User: The target is a DUF5615 domain-containing protein from Planctomycetota, possibly just one domain of it. The site spans helices and loops, and the binder is a nanobody.

Target: MPLAVYMDVHVPMSVTQSLRRRGLDVLTSQEDDTAAVDDQTLLARATDLGRVLFSQDQDFLSIAAEWQAAGRWFLGIVFAPQRGVSLGGLAADLELLLTCCDPQELANRVTYLPLK

Starting binder: QVQLVESGGGLVQPGGSLRLSCAASGFTFSDYAMNWVRQPPGKGLEWVSGITGKVGIAVYADSVEGRFTIIRDNDKKMVYLQMTSLKTEDTAVYYCAKDNPSPGSSGGLGYDHEGQGTQVTVSS

The two are predicted to dock like this:
């Protein structure tokens, strides 16, 4: 069963729509009424909901490092830079991760897109 | 008020098995990830395993993966830790912990609540 994903507020809607057309379970920060929530609370919320977080915000890289050092777990972060990636490529790579990875492979880690 | 009560600890030989239980009350249990953490003698808290709320996705520390199983029962508001192939390194006080959805500090494990714990001693 594919993993569910949580999109931060700044993820382009076209990525969300593309994943939904592919049958993936997507929740956005806008839909969850967390658009103004700070990034640490957002990561905890995504984890509580059983969702991997997708973001292009570099703040999550710092948060991941802090949580890893503290031994605080999270279900996983998928990070893509805002430049040098196509939105279609992001959607395809996200689909691949969500359908092919086990939670243990993504948890407590940052997975970078695009995939190599 | 949030209450977590651990039980099931004891003295076992290496290679043995033990099942820990945690009874939860005072919150909407299925909305939160639940965890087992442990404190070995003379050391700080160490995360052992977590399980997400409604979907029930389980994740484990590398040191226990393949040996421990976390299970939740949302109807009974219980979390279990089934431990097998126990090693002396598993000796610790084990705590059930509720995940903290609020912004955490930059230090510590950031769990909202922990019970009083249950002692597991693995010794020949």
């Amino acid at each position: 069963m594919p993993l569910a994903v949580y999109m931060d507020v700044h993820v382009p809607m076209s990525v969300t729509q593309s994943l939904r057309r592919r049958g993936l379970d997507v929740l956005t920060s806008q839909e969850d009424d967390t658009a103004a929530v700070d990034d640490q609370t957002l990561l905890a919320r995504a984890t509580d909901l059983g969702r991997v977080l997708f973001s292009q915000d570099q703040d999550f890289l710092s948060i991941a490092a802090e949580w890893q050092a503290a031994g605080r777990w999270f279900l996983g972060i998928v990070f893509a830079p805002q430049r040098g990636v196509s939105l279609g490529g992001l959607a395809a790579d996200l689909e691949l991760l969500l359908t092919c990875c086990d939670p243990q492979e993504l948890a407590n880690r940052v997975t970078y897109l695009p995939l190599k | 008020q949030v209450q977590l009560v651990e039980s099931g600890g004891g003295l076992v030989q290496p290679g043995g098995s033990l099942r820990l239980s945690c009874a939860a009350s005072g919150f909407t249990f299925s909305d939160y990830a639940m965890n087992w953490v442990r404190q070995p003698p003379g050391k700080g808290l160490e995360w052992v395993s977590g399980i997400t709320g409604k979907v029930g996705i389980a994740v484990y520390a590398d040191s226990v993966e393949g040996r421990f199983t976390i299970i939740r029962d949302n109807d009974k508001k219980m979390v279990y830790l089934q431990m097998t192939s126990l090693k002396t390194e598993d000796t610790a006080v084990y705590y059930c912990a509720k995940d903290n959805p609020s912004p955490g500090s930059s230090g510590g494990l950031g769990y909202d609540h922990e019970g009083q714990g249950t002692q597991v001693t693995v010794s020949s």

What holds them together?

Expert: All structures and binding effects here are computed, with no binder made or assayed. Numbering runs sequentially along each chain, without an antibody scheme. Binder Asn35, Trp47, Thr52, Val59 and Tyr111 surround target Trp73, while binder Ile57 rests against target Gly50, Leu75 and Pro103. The backbones of binder Ala33 and Gly53 hydrogen-bond to target Asp48, which lies near the like charge of binder Asp99.

User: What does p.Gly50Gln+p.Ala58Gly do to the binder?

Expert: Predicted binding is greatly reduced. Binder Gly50 and Ala58 only graze target Trp73 and Gln104, respectively, yet the variant has no reliable pose. Glutamine may crowd the tryptophan. The starting design remains the incumbent, the best so far.

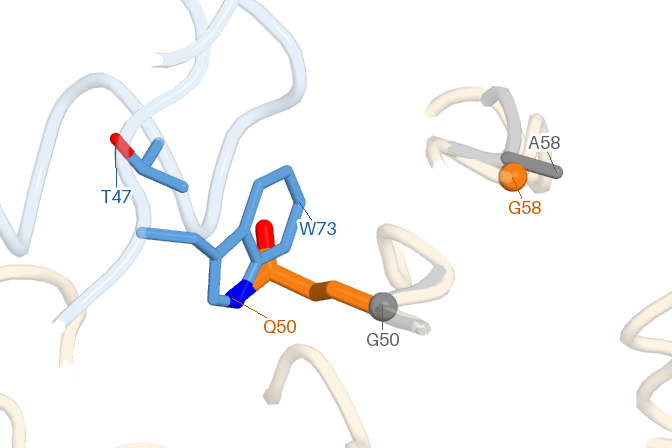
Binder p.Gly50Gln+p.Ala58Gly is overlaid on the earlier pose near target Thr47 and Trp73, with old side chains gray, new ones orange and target residues blue. In every panel, a dashed line is a polar contact in that particular model; the text counts only contacts that most of the models share.

User: And p.Ser102Asp+p.Gly108Glu?

Expert: This pair reduces predicted binding. Both original residues touch the target lightly. Glu108 finds no lasting partner, and Asp102 approaches target Asp38, suggesting charge repulsion.

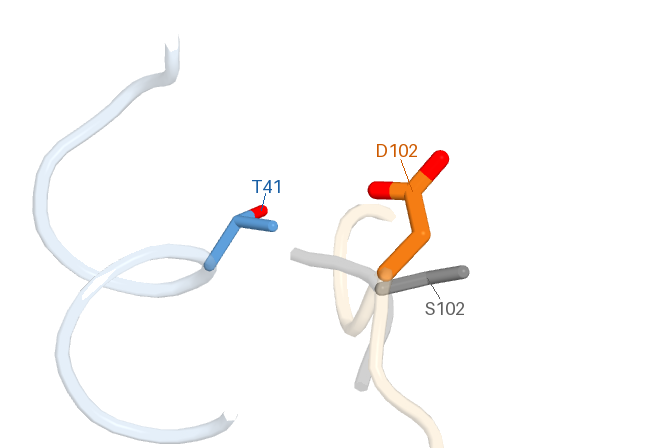
Binder p.Ser102Asp is shown with target Thr41.

User: What about p.Gly50Lys+p.Leu109Asn?

Expert: Predicted binding is sharply reduced. Leu109 originally leans on target Gly71, but the variant cannot be placed confidently. Crowding at binder position 50 is again plausible.

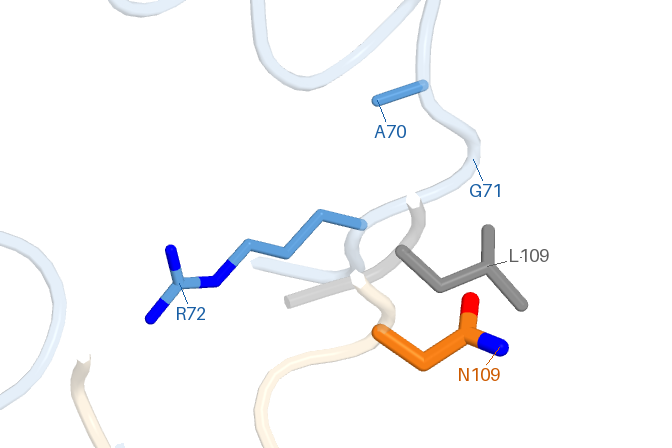
Binder p.Leu109Asn appears beside target Ala70, Gly71 and Arg72.

User: How does p.Pro101Gly+p.Leu109Gln fare?

Expert: Predicted binding is improved, making this the incumbent. Gly101, like the proline, only skims the helix around target Thr41, and Gln109 gives up leucine's contact. Elsewhere, binder Tyr32 meets target Asp48, and binder Asp99 is no longer near that acid. A more flexible loop may settle better, though neither mutation is isolated.

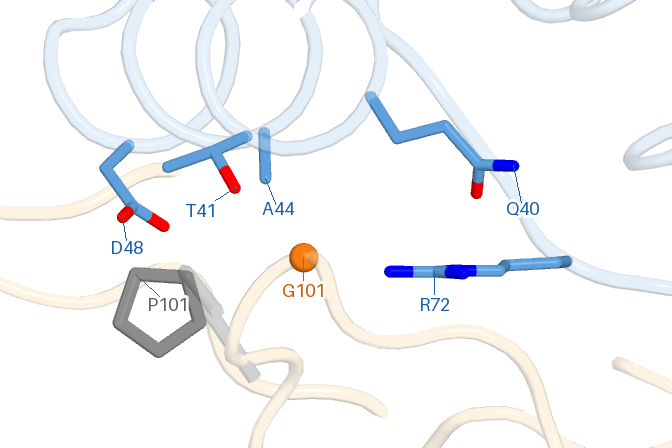
Binder p.Pro101Gly is drawn with target Gln40, Thr41, Ala44, Asp48 and Arg72.

User: What happens with p.Gly50Thr+p.Val59Ile?

Expert: There is a large reduction in predicted binding, and no dependable pose. Val59 already fits against target Trp73 and Ala107, so enlarging two residues beside that tryptophan may overfill the space.

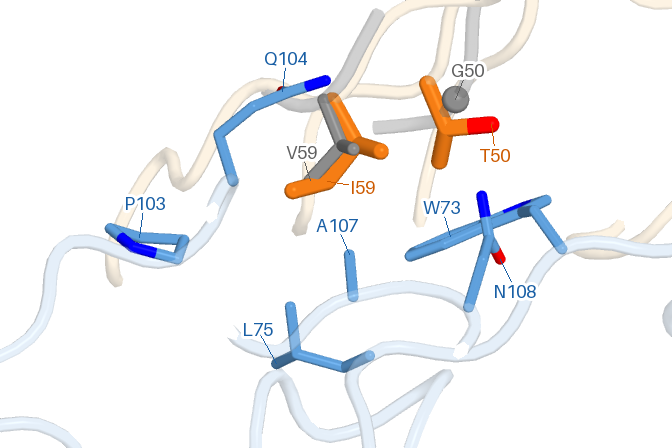
Binder p.Gly50Thr+p.Val59Ile appears with target Trp73, Leu75, Pro103 and Ala107.

User: And p.Asn35Asp+p.Gly53Leu?

Expert: Predicted binding is greatly reduced. In the incumbent, Asn35 hydrogen-bonds to target Trp73, and Gly53 pairs backbone to backbone with target Asp48. Added charge or bulk could disturb these bonds, but the variant's pose is too uncertain to tell.

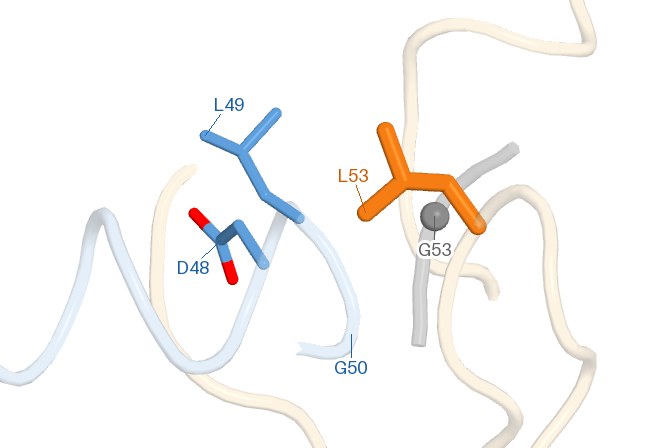
Binder p.Gly53Leu is shown with target Asp48, Leu49 and Gly50.

User: What comes of p.Ser102Ala+p.Tyr111Ala?

Expert: Predicted binding is essentially unchanged, so the incumbent stays. The alanines lose Ser102's backbone hydrogen bond to target Arg72 and Tyr111's contacts with target Gly71 and Arg72. Those interactions seem dispensable here.

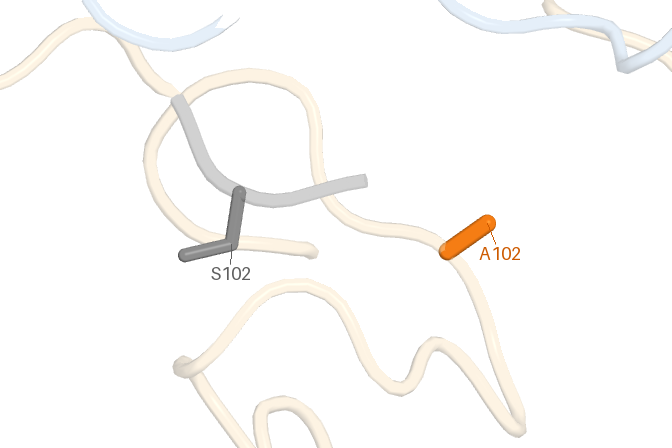
Binder p.Ser102Ala is shown with the old binder overlaid on the new pose.

User: How about p.Ala33Arg+p.Gly101Ala?

Expert: This trial reduces predicted binding. Arg33 gains a salt bridge to target Asp48 and touches target Thr47 and Trp73, while Ala101's backbone bonds to target Arg72. However, binder Tyr32 and Gly53 lose their hold on that aspartate, which may outweigh the gains.

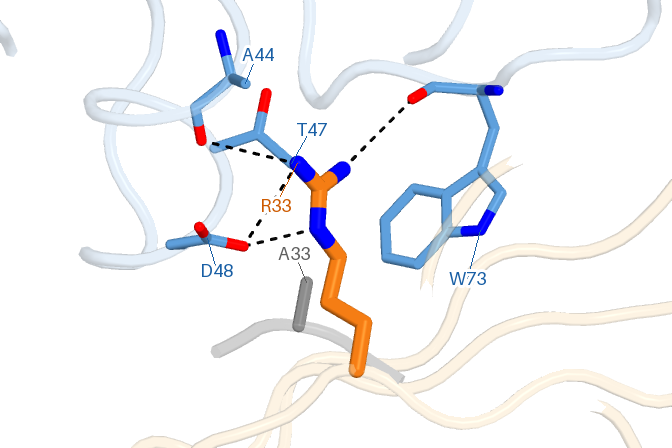
Binder p.Ala33Arg appears among target Ala44, Thr47, Asp48 and Trp73.

User: And p.Ser102Met+p.Tyr111His?

Expert: Predicted binding is improved, and both mutations join the incumbent. Met102 trades a backbone hydrogen bond for packing against target Gly71 and Arg72, which His111 no longer holds. Binder Ala33 gains target Thr47. Binder Asp99 gains a backbone bond to target Trp73, but loses a salt bridge with target Arg72 and nears target Asp48 again. Since alanines at both positions were neutral, methionine's long, nonpolar side chain plausibly helps, though histidine may contribute.

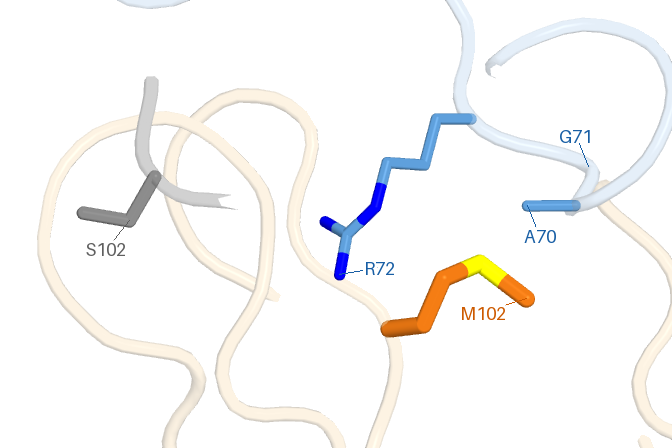
Binder p.Ser102Met is drawn near target Ala70, Gly71 and Arg72, with the old binder overlaid on the new pose.

User: What does p.Gly53Asn+p.Asp99Phe do?

Expert: It strongly reduces predicted binding. Asn53 keeps the backbone bond to target Asp48, and Phe99 replaces the nearby like charge with packing on that helix and target Trp73. Binder Ala33 and Thr52 lose some packing, hinting at a displaced interface, but the contacts do not fully explain the drop.

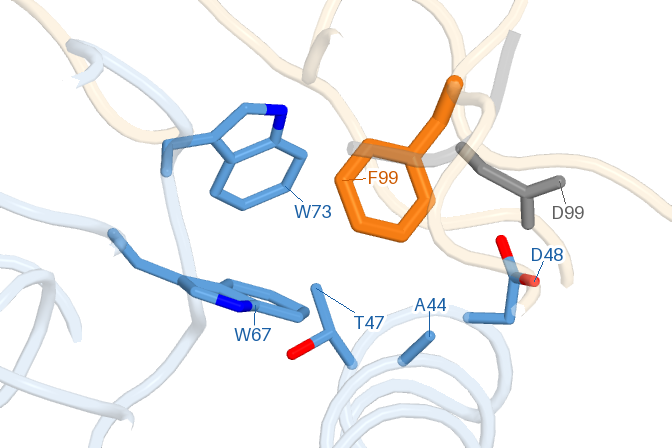
Binder p.Asp99Phe appears with target Ala44, Thr47, Asp48, Trp67 and Trp73.

User: What about p.Asn100Ser+p.Gln109Leu?

Expert: Predicted binding stays about level, and neither mutation is kept. Ser100 still touches target Trp67, with its hydrogen bond going to target Trp73 instead of Arg72. Gln109 by now bonds to target Thr41, and leucine exchanges that for target Trp67. The trades appear to balance.

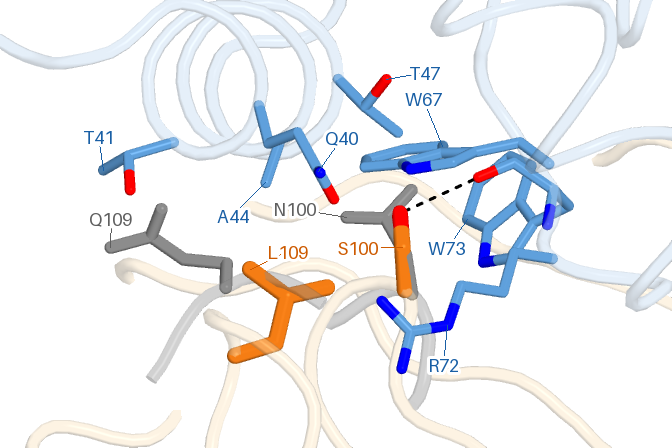
Binder p.Asn100Ser+p.Gln109Leu is shown with target Thr41, Trp67, Arg72 and Trp73.

User: And p.Gly53Asp+p.Asp99Thr?

Expert: Predicted binding is heavily reduced. Thr99 hydrogen-bonds to target Asp48, but Asp53 loses glycine's backbone bond there, perhaps through repulsion or backbone strain. Binder Asn100 and Met102 also let go of target Arg72.

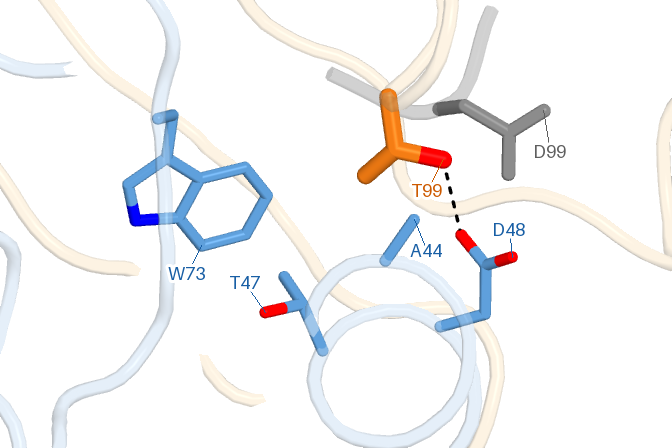
Binder p.Asp99Thr is drawn with target Ala44, Thr47, Asp48 and Trp73.

User: How does p.Thr52Ser+p.Ile57Phe fare?

Expert: The pair greatly reduces predicted binding. Thr52 and Ile57 both nestle against target Gly50 and Leu75. Serine, a methyl group smaller, makes only glancing contact, while phenylalanine reaches target Leu3 and leaves Leu75. This patch seems to suit compact, branched side chains.

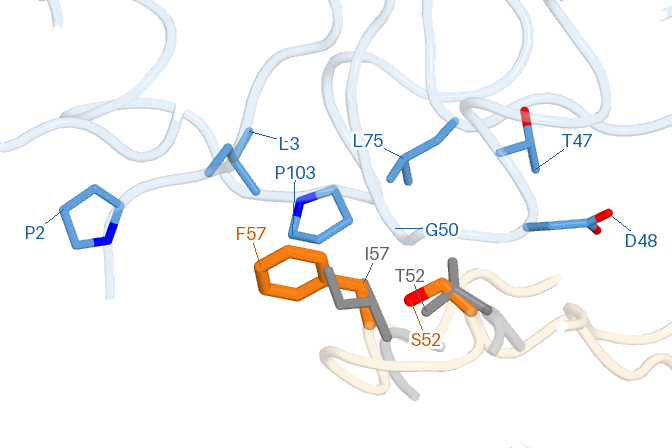
Binder p.Thr52Ser+p.Ile57Phe appears with target Leu3, Gly50, Leu75 and Pro103.

User: What happens with p.Gly101Ser+p.Ser105Trp?

Expert: Predicted binding is reduced. Ser101 gains contacts with target Arg45 and Asp48, and Trp105 lies against target Arg72 in place of serine's hydrogen bond. Binder Ala33, Asp99 and Asn100 each lose a contact, so the added bulk may shift the loop.

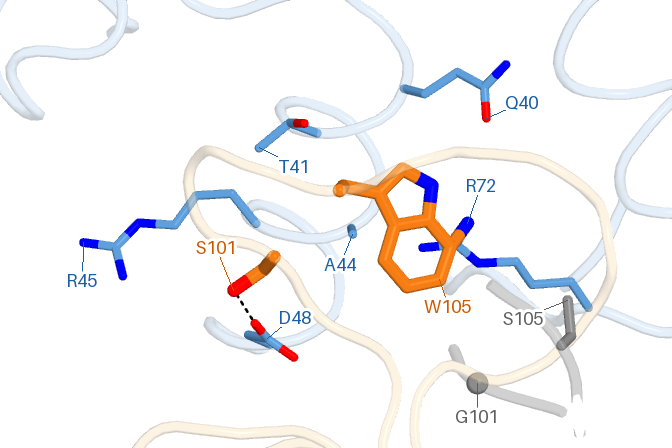
Binder p.Gly101Ser+p.Ser105Trp is shown near target Arg45, Asp48 and Arg72, with the old binder overlaid on the new pose.

User: And p.Gly50Trp+p.Ser105Gln?

Expert: Predicted binding is severely reduced, and no trustworthy pose emerges. Ser105's bond to target Arg72 may be lost, but the likelier problem is a large ring where glycine adjoins target Trp73.

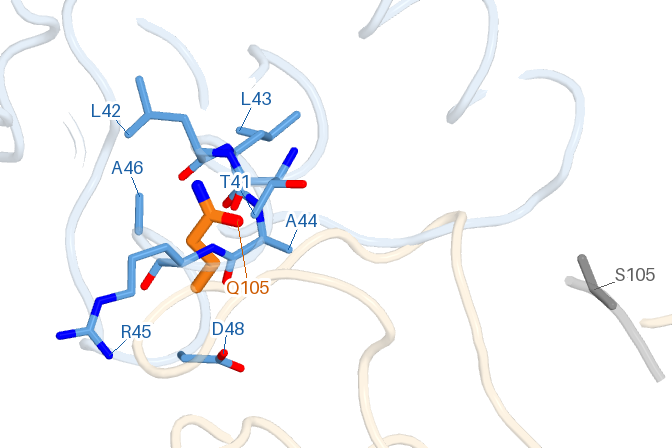
Binder p.Ser105Gln is overlaid on the earlier pose near target Thr41, Ala44, Arg45 and Asp48.

User: What about p.Met34Val+p.Ala58Asn?

Expert: They leave predicted binding practically unchanged, and the incumbent stands. Before and after, these positions merely brush target Trp73 and Gln104, respectively, which may explain their tolerance.

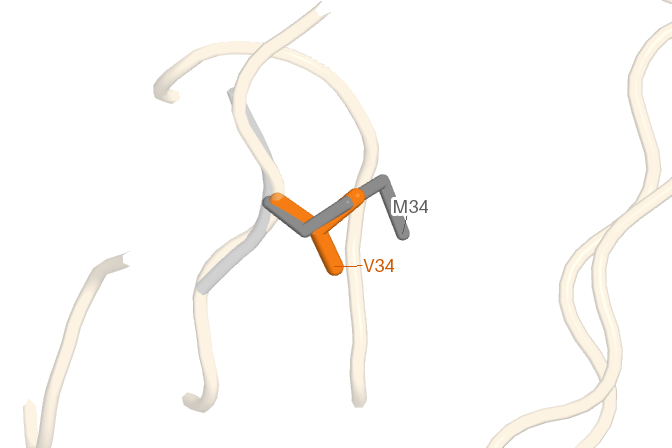
Binder p.Met34Val is shown with no target residue close enough to draw.

User: Which design is best overall, and what does this target want?

Expert: The best carries p.Pro101Gly+p.Ser102Met+p.Leu109Gln+p.Tyr111His, with predicted binding greatly improved over the start and a confidently modelled interface.

Final binder: QVQLVESGGGLVQPGGSLRLSCAASGFTFSDYAMNWVRQPPGKGLEWVSGITGKVGIAVYADSVEGRFTIIRDNDKKMVYLQMTSLKTEDTAVYYCAKDNGMPGSSGGQGHDHEGQGTQVTVSS

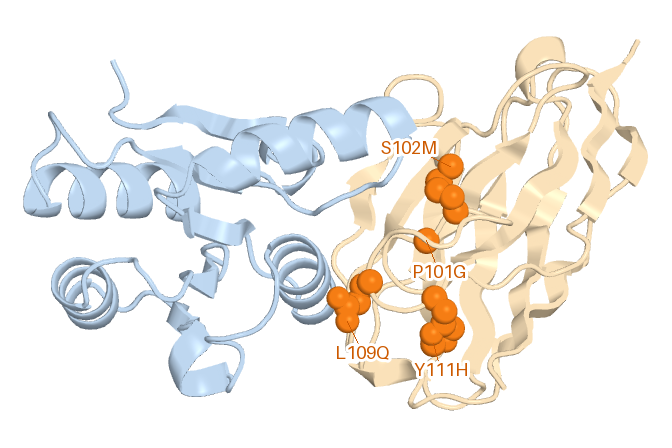
The whole complex shows the target in pale blue, the binder in pale orange and the mutated side chains as orange spheres.

The predictions favor enclosing target Trp73 with binder Ala33, Asn35, Trp47 and Val59, and covering target Leu75 with branched Thr52 and Ile57. Target Asp48 is best held through the backbones of the binder's small Ala33 and Gly53. In the binder's long loop, they favor flexible Gly101 and nonpolar Met102, with polar Ser105 and acidic Asp112 engaging target Arg72. Binder positions 34, 58, 100, 109 and 111 appear more forgiving.

Because the mutations come in pairs, individual preferences remain inferences. Still, every trial replacing binder Gly50 or Gly53 greatly reduces predicted binding, so the predictions favor keeping both. They also argue against adding acids to the long loop, or bulk that gains new contacts at the expense of existing ones.